Engineer: What surface does the binder cover on our target, the DUF2555 domain-containing protein from an unclassified Synechococcus?

Analyst: A mostly helical patch with some loop residues, mixing nonpolar and charged side chains. All structures and effects here are computed predictions, assessed where the proteins meet, rather than measurements.

Engineer: The target sequence is: MSSAGITEEQLARFDEEGVADLARRLEDDDYATPFAGLADWHLLRALAIHRPELTFPYVHLIDQEPFDED

The starting nanobody is: QVQLQESGGGLVQAGGSLKLSCTASGLTSSIDIMGWFRQIARKKREFVASISLKDGSTNYLDSVKGRFIISRDDAKNTLYLQMNSLKPEDTAVYYCAAGEKLIIGGGVYYDIYWGQGTQVTVSS

The two are predicted to dock like this:
């Protein structure tokens, strides 16, 4: 799944609970495919730009690439 | 260039208090949030507290709510963490962090700046 097309409107719909759930999936590596994990990682980075107050608790996920092999 | 320097760590008995300081230099108007993280050996850094530089709103890790207080002294560009009712589980290296939104060319980026850390050890 491509991360293209993430919009400000899409990001504005997130709340604290939604970001916490996104972060938990990324921390737990709870994905059937690496592409799903990468898509969530890109979403978290986009949220950090637009909604830093919501994502600041999870900056450890933003600093690291989600996949070891690249 | 944003630079962050922590101080105030040390050894303290359970139930005691410490106040951490983070002196910041090179802050720009693009810095929109600051906060504290902590790290126990070989674990990922854990969020502790943040304060928005835009509106002053704060956020805390659930396990420290009511015990820790984040604050900022604008005149000294200094961020504080008052830690009360300390427990052995609060033992960690504490890091100051700042988030900055950068606009470079046609791209928008978000960077995190970190201090070097200060050790807090809580003994029983």
């Amino acid at each position: 799944m491509s991360s293209a097309g993430i919009t400000e409107e899409q990001l504005a719909r997130f709340d604290e609970e939604g970001v916490a759930d996104l972060a938990r999936r990324l921390e737990d590596d709870d994905y059937a495919t690496p592409f799903a994990g990468l898509a969530d990682w890109h979403l978290l980075r986009a949220l950090a730009i637009h909604r830093p107050e919501l994502t600041f608790p999870y900056v450890h996920l933003i600093d690291q690439e989600p996949f070891d092999e690249d | 260039q944003v630079q962050l320097q922590e101080s105030g760590g040390g050894l303290v008995q359970a139930g005691g208090s410490l106040k951490l300081s983070c002196t910041a230099s090179g802050l720009t108007s693009s810095i929109d949030i600051m906060g504290w993280f902590r790290q126990i050996a070989r674990k990922k850094r854990e969020f502790v507290a943040s304060i928005s530089l835009k509106d002053g709103s704060t956020n805390y890790l659930d396990s420290v709510k009511g015990r820790f207080i984040i604050s900022r002294d604008d005149a000294k560009n200094t961020l504080y963490l008052q830690m009360n009712s300390l427990k052995p589980e609060d033992t960690a290296v504490y890091y100051c962090a700042a988030g900055e939104k950068l606009i470079i060319g046609g791209g928008v980026y978000y960077d995190i700046y970190w201090g070097q850390g200060t050790q807090v050890t809580v003994s029983s």

Numbering runs sequentially along each chain, without an antibody scheme. What does Ile33Met do in the binder's CDR1?

Analyst: It is predicted to strengthen binding. The starting design has no reliable placement, whereas Met33 settles against the target's Pro52, Glu53 and Phe56. Its flexible, unbranched side chain may fit that surface better than isoleucine. This becomes the parent sequence for the next round.

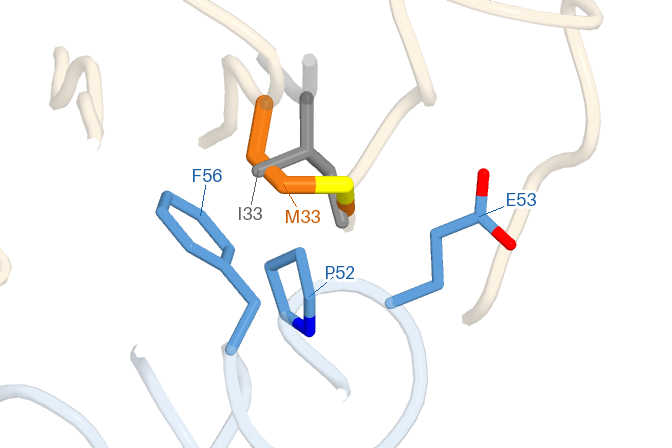
Ile33Met beside target Pro52, Glu53 and Phe56, with the old side chain gray, the new one orange and target residues blue. Dashes in these pictures mark polar contacts in a single prediction; only those that persist from model to model count as bonds in the text.

Engineer: How about Tyr110Glu, in CDR3?

Analyst: The modelled interaction gets much weaker. Tyr110 lies against the target's Ala48, Ile49, Pro52 and Val59, and with glutamate the binding mode becomes uncertain. A charged carboxylate is probably a poor substitute for a ring on this nonpolar patch.

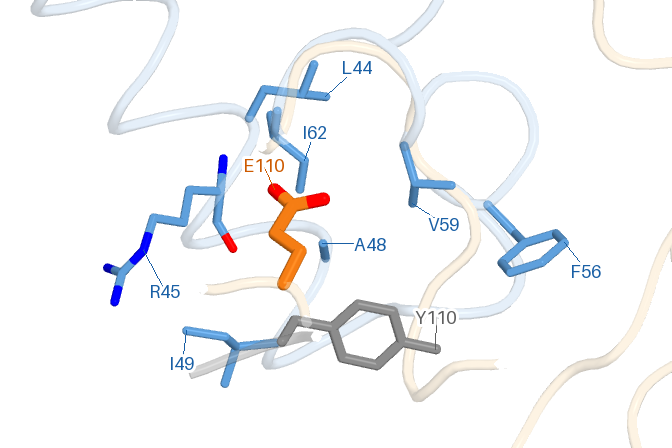
Tyr110Glu overlaid on the earlier pose, near target Ala48, Ile49 and Val59.

Engineer: And next door, Tyr109Asp?

Analyst: That is predicted to impair binding severely. Tyr109 only grazes the target's Arg45 and Ile49, yet the variant has no dependable placement. Such light contacts don't explain the loss, though the ring might support the loop's shape.

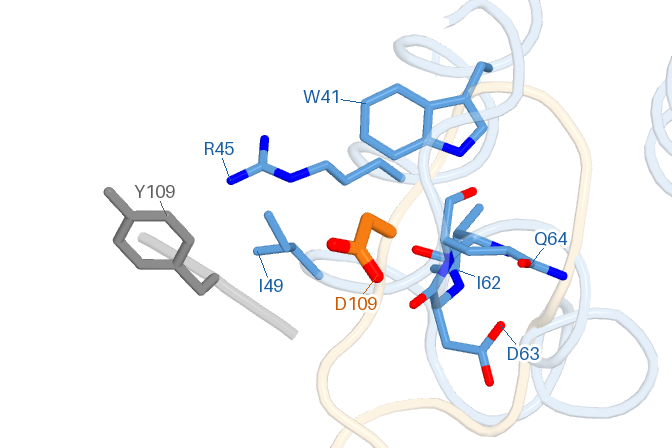
Tyr109Asp overlaid on the earlier pose, near target Arg45 and Ile49.

Engineer: What happens with Gly99His, earlier in CDR3?

Analyst: It underperforms badly in silico. Gly99 just brushes the target's Phe56, and with histidine no convincing complex forms. A rigid, polar ring may sit poorly beside that hydrophobic residue.

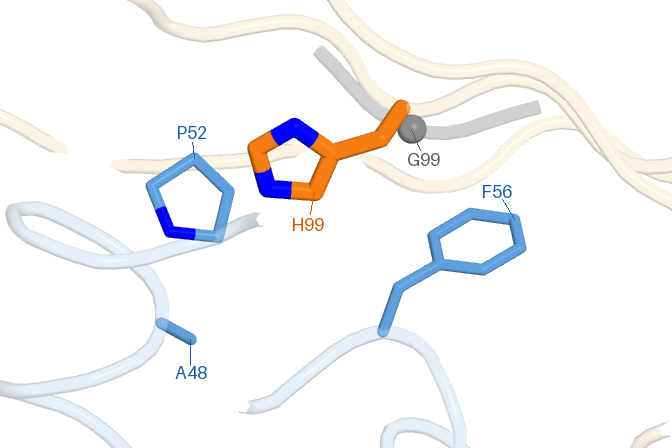
Gly99His with target Ala48, Pro52 and Phe56.

Engineer: What about Ala98Pro, at the base of that loop?

Analyst: The change is predicted to be very damaging. Ala98 has only marginal contact with the target's Phe56, but proline leaves the docking unresolved. Its constrained backbone could distort the start of CDR3.

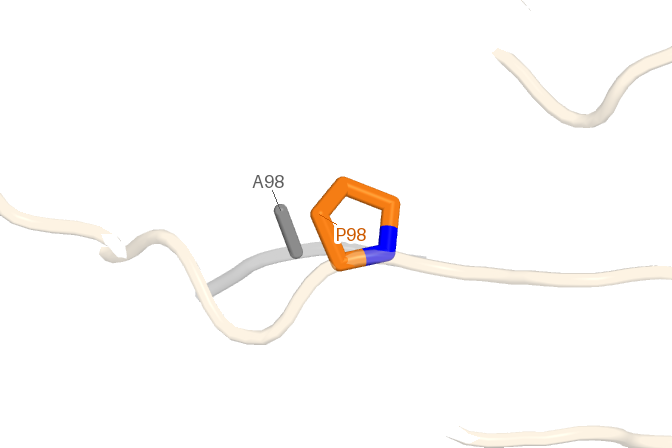
Ala98Pro, with no target residue close enough to draw.

Engineer: Over in CDR2, how does Lys54Asn fare?

Analyst: Predicted binding is essentially unchanged. Lys54 has no consistent partner, while Asn54 hydrogen bonds to the target's Glu53. That bond may merely replace one with water. The parent sequence keeps lysine.

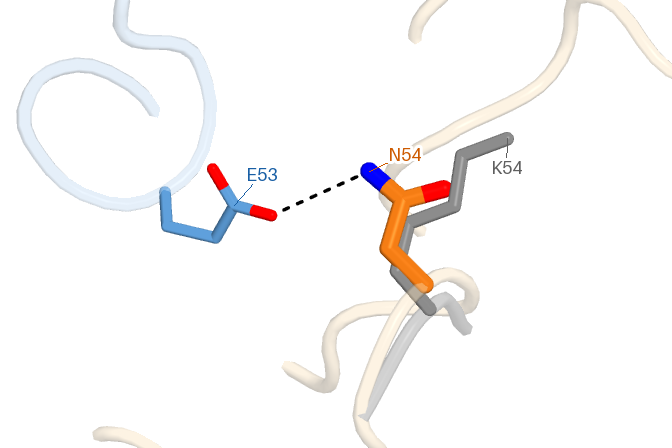
Lys54Asn with target Glu53.

Engineer: Back in CDR1, what does Asp32Asn do?

Analyst: The modelled interaction gets stronger. Both residues rest on the target's Pro52, and the binder's framework Trp114 gains contact with target Asp63. Removing a negative charge near an acidic surface may help, although the local contacts don't establish that. Asn32 joins Met33 in the parent sequence.

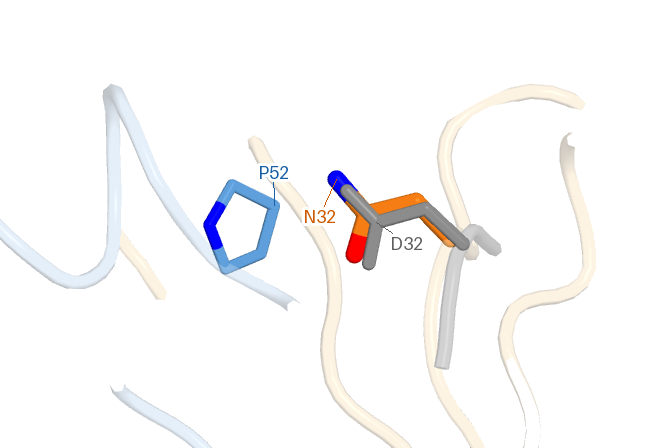
Asp32Asn with target Pro52.

Engineer: How does CDR3 respond to Val108Pro?

Analyst: Predicted binding weakens sharply. Val108 touches the target's Ile49 and makes a backbone hydrogen bond to target Arg45, while the proline variant has no clear placement. Proline lacks an amide hydrogen and restricts the backbone, so it plausibly disrupts that arrangement.

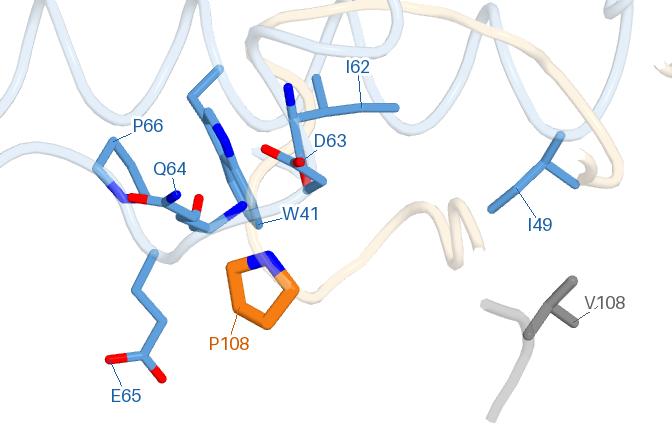
Val108Pro overlaid on the earlier pose, near target Trp41, Ile49 and Ile62.

Engineer: What about Asn59Met/Ala97Met/Val108Glu together?

Analyst: The combination heavily underperforms in silico. In the parent sequence, CDR2's Asn59 skims the target's Pro57, CDR3's Ala97 skims Phe56, and Val108 engages target Arg45 and Ile49. Afterward, the pose is unreliable. Added bulk or a charge beside Ile49 could be responsible, but no change is isolated.

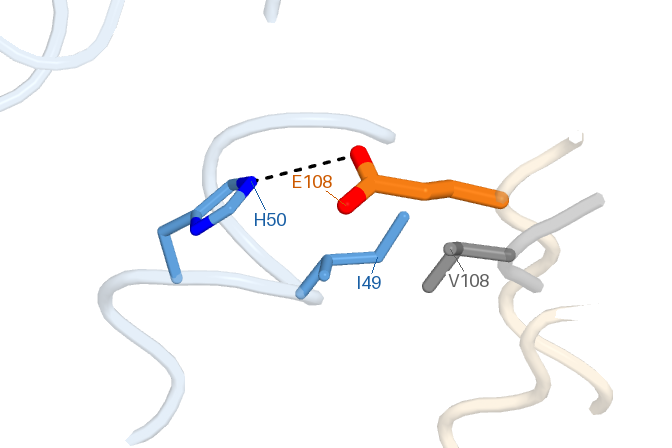
Val108Glu with target Ile49 and His50.

Engineer: And Asp111Ser, in CDR3?

Analyst: It is predicted to be tolerated, with no real gain. Neither residue holds a lasting target contact, which probably explains the indifference, although neighbouring Tyr110 picks up contact with the target's Val59. Asp111 stays.

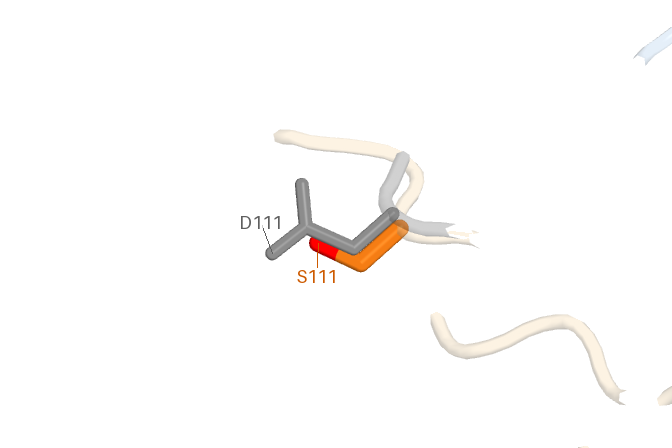
Asp111Ser, with no target residue near enough to show.

Engineer: What comes of Gly35Ala/Ser50Asn/Asn59Tyr, spanning CDR1 and CDR2?

Analyst: Together they are predicted to weaken binding greatly. Ser50 sits against the target's Phe56, Gly35 lightly touches it, and Asn59 grazes Pro57. The variant finds no trustworthy placement. All three residues grow, so crowding is plausible, though none can be blamed individually.

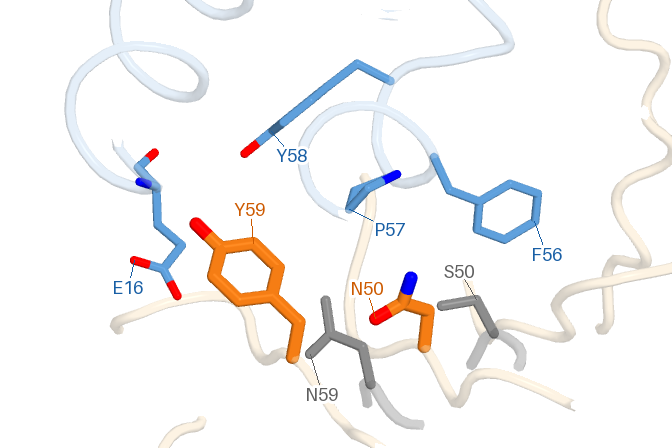
Asn59Tyr and Ser50Asn with target Phe56, Pro57 and Tyr58.

Engineer: How does Lys101Phe do in CDR3?

Analyst: The modelled interaction becomes far weaker. Lys101 leans on the target's Ile49, presumably through its hydrocarbon stem, and phenylalanine leaves the complex poorly defined. The ring may be too broad for the space despite being hydrophobic.

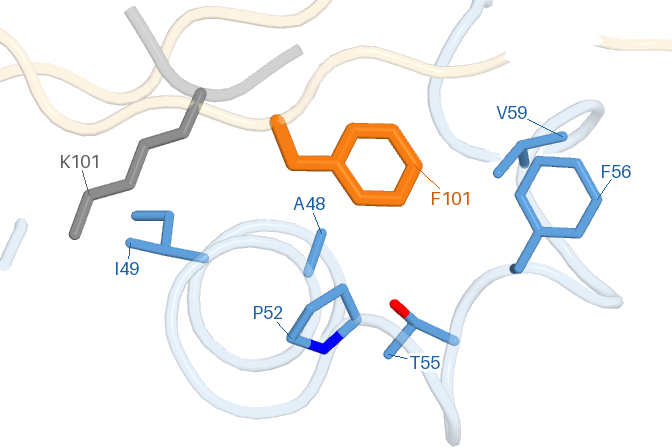
Lys101Phe with target Ala48, Ile49, Pro52 and Phe56.

Engineer: Returning to CDR1, what about Met33Tyr?

Analyst: It is predicted to impair binding markedly. Tyr33 still reaches the target's Pro52, Glu53 and Phe56. However, the binder's Asn32 and Tyr110 lose contact with Pro52, and its Ser52 loses a hydrogen bond to Glu53. The larger ring seems to keep its own contacts at its neighbours' expense.

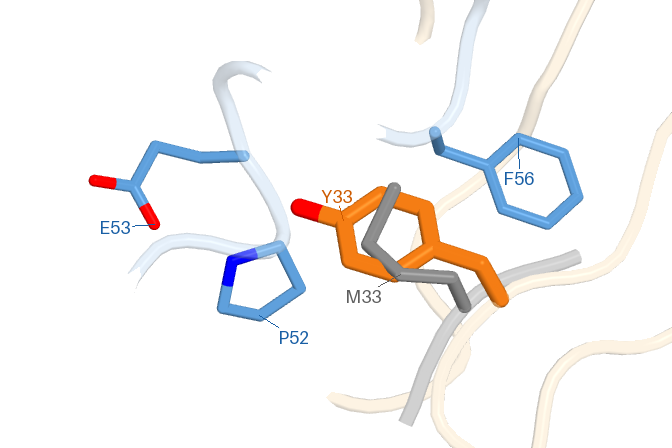
Met33Tyr with target Pro52, Glu53 and Phe56.

Engineer: And Asn32Ala/Lys101Val/Val108Ser, across CDR1 and CDR3?

Analyst: This set outperforms the parent sequence in silico. Ala32 retains the target's Pro52, Val101 and Ser108 retain Ile49, and Ser108 preserves the backbone hydrogen bond to target Arg45. The binder's framework Phe47 gains target Phe56, while Tyr110 trades Pro52 for Val59 and Ile62. Smaller side chains may let the surfaces settle together, but the credit belongs to the set. All three are carried forward.

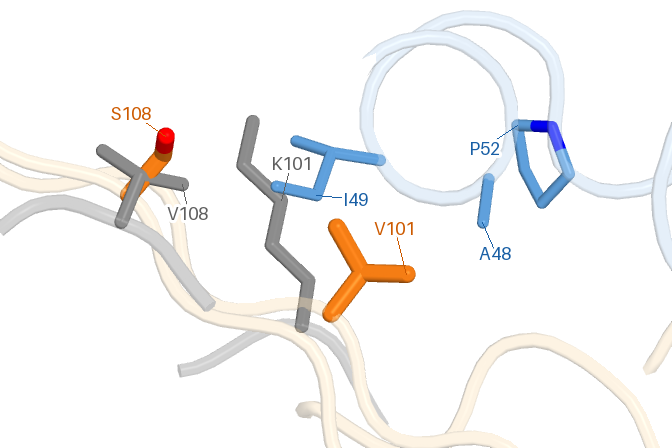
Val108Ser and Lys101Val with target Ala48, Ile49 and Pro52.

Engineer: What does Lys54Ile do in CDR2?

Analyst: It is predicted to be highly damaging. Lys54 now makes glancing contact with the target's Glu53, and isoleucine leaves the pose in doubt. Since asparagine is tolerated in an earlier parent sequence, polarity may matter more than positive charge beside this acid.

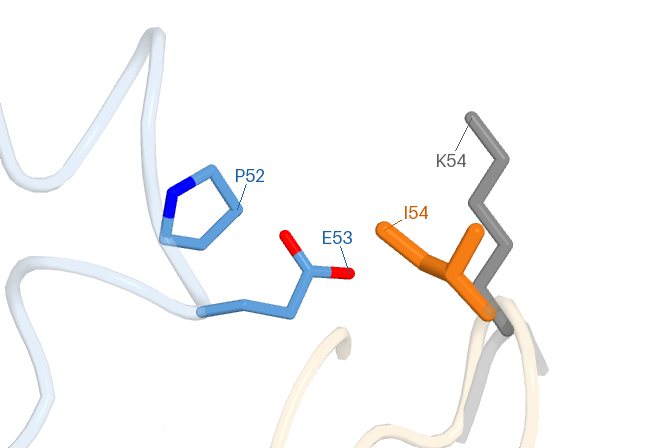
Lys54Ile overlaid on the earlier pose, near target Pro52 and Glu53.

Engineer: How about Ala32Met/Gly35Ile/Ser52Tyr, in CDR1 and CDR2?

Analyst: The modelled interaction gets weaker, and the binder adopts another pose. Previously, Ala32 meets the target's Pro52, Gly35 brushes Phe56 and Ser52 hydrogen bonds to Glu53. Now Met32 contacts target Ile6, Ala39, His42 and Leu43, Ile35 contacts Phe35, and Tyr52 contacts His42. Their combined bulk may not fit the original site. The parent sequence stands.

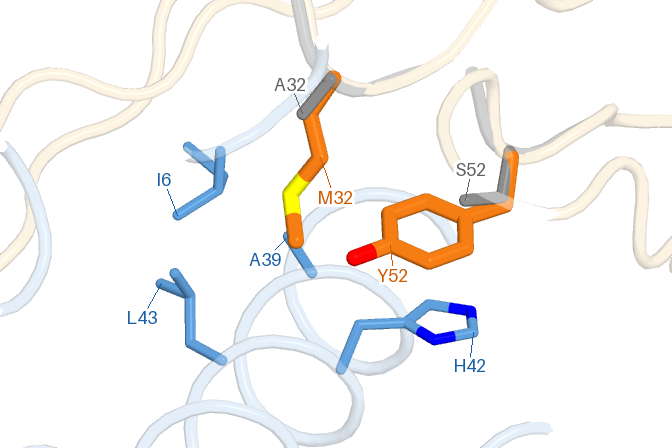
Ala32Met and Ser52Tyr with target Ile6, Ala39, His42 and Leu43, the old binder overlaid on the new pose.

Engineer: What is the effect of Met33Ala in CDR1?

Analyst: It underperforms by a wide margin in silico. Alanine keeps the target's Pro52 and Phe56 but loses Glu53, which the binder's Ser50, Ser57 and Asn59 now engage. Meanwhile, framework Phe37 loses target Pro57 and His60, and framework Lys44 loses its hydrogen bond to the Glu27 backbone. The binder may shift to fill the space methionine leaves, sacrificing framework contacts.

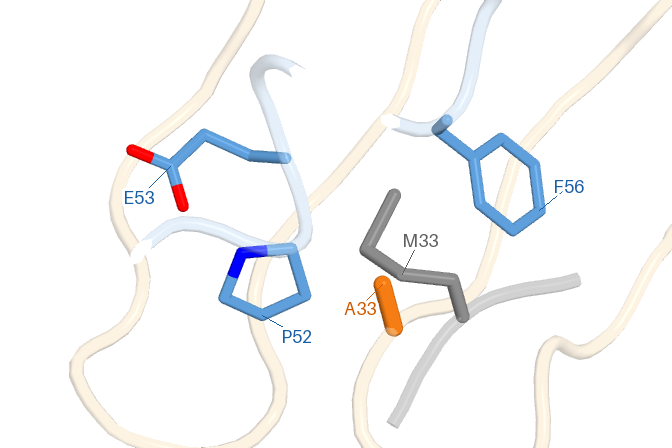
Met33Ala with target Pro52, Glu53 and Phe56.

Engineer: And Gly99Leu, in CDR3?

Analyst: Predicted binding stays about level. Where glycine only skims the target's Phe56, leucine nestles against both Pro52 and Phe56. Tyr110 gives up target Ala48 and Val59, gaining hydrogen bonds to Arg45 and the Ile62 backbone, so gains and losses may cancel. Histidine's poorer showing, in an earlier parent sequence, therefore seems to reflect shape or polarity more than size. Gly99 stays.

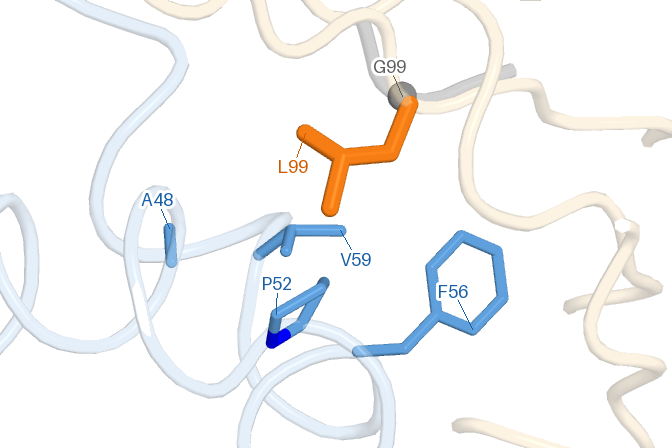
Gly99Leu with target Ala48, Pro52, Phe56 and Val59.

Engineer: Which design comes out best overall?

Analyst: The one carrying Asp32Ala/Ile33Met/Lys101Val/Val108Ser. It is predicted to bind far better than the start, with moderate confidence in its interface.

Its sequence is: QVQLQESGGGLVQAGGSLKLSCTASGLTSSIAMMGWFRQIARKKREFVASISLKDGSTNYLDSVKGRFIISRDDAKNTLYLQMNSLKPEDTAVYYCAAGEVLIIGGGSYYDIYWGQGTQVTVSS

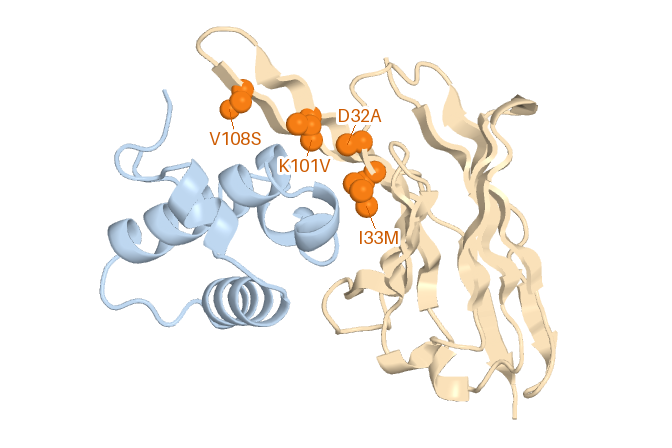
The final complex, with the target pale blue, the binder pale orange and side chains that differ from the start as orange spheres.

Engineer: So what does this target want from a binder?

Analyst: The predictions favor closely fitted nonpolar contacts. Around the target's Pro52, Glu53 and Phe56, binder position 33 does best with methionine, ahead of isoleucine, tyrosine or alanine. An uncharged residue suits position 32, and small Ser50 and Ser52 meet Phe56 and Glu53 respectively.

In CDR3, Val101, Ile103 and Ser108 gather around the target's Ile49, with the backbone at 108 bonded to target Arg45. Aromatic Tyr110 covers target Ala48, Ile49, Val59 and Ile62, and Ile112 meets Val59 and Asp63.

The framework contributes too. The binder's Phe37 and Phe47 cover target Phe56 and Pro57, its Arg45 and Trp114 engage His60, and its Lys44 bonds to the Glu27 backbone. Binder Asp55 remains close to target Glu53, a possible repulsion that no round tests.

The predictions favor keeping position 54 polar, and avoiding acids in place of Tyr109 or Tyr110, proline at 98 or 108, rings at 33, 99 or 101, and several enlargements at once around the target's Phe56.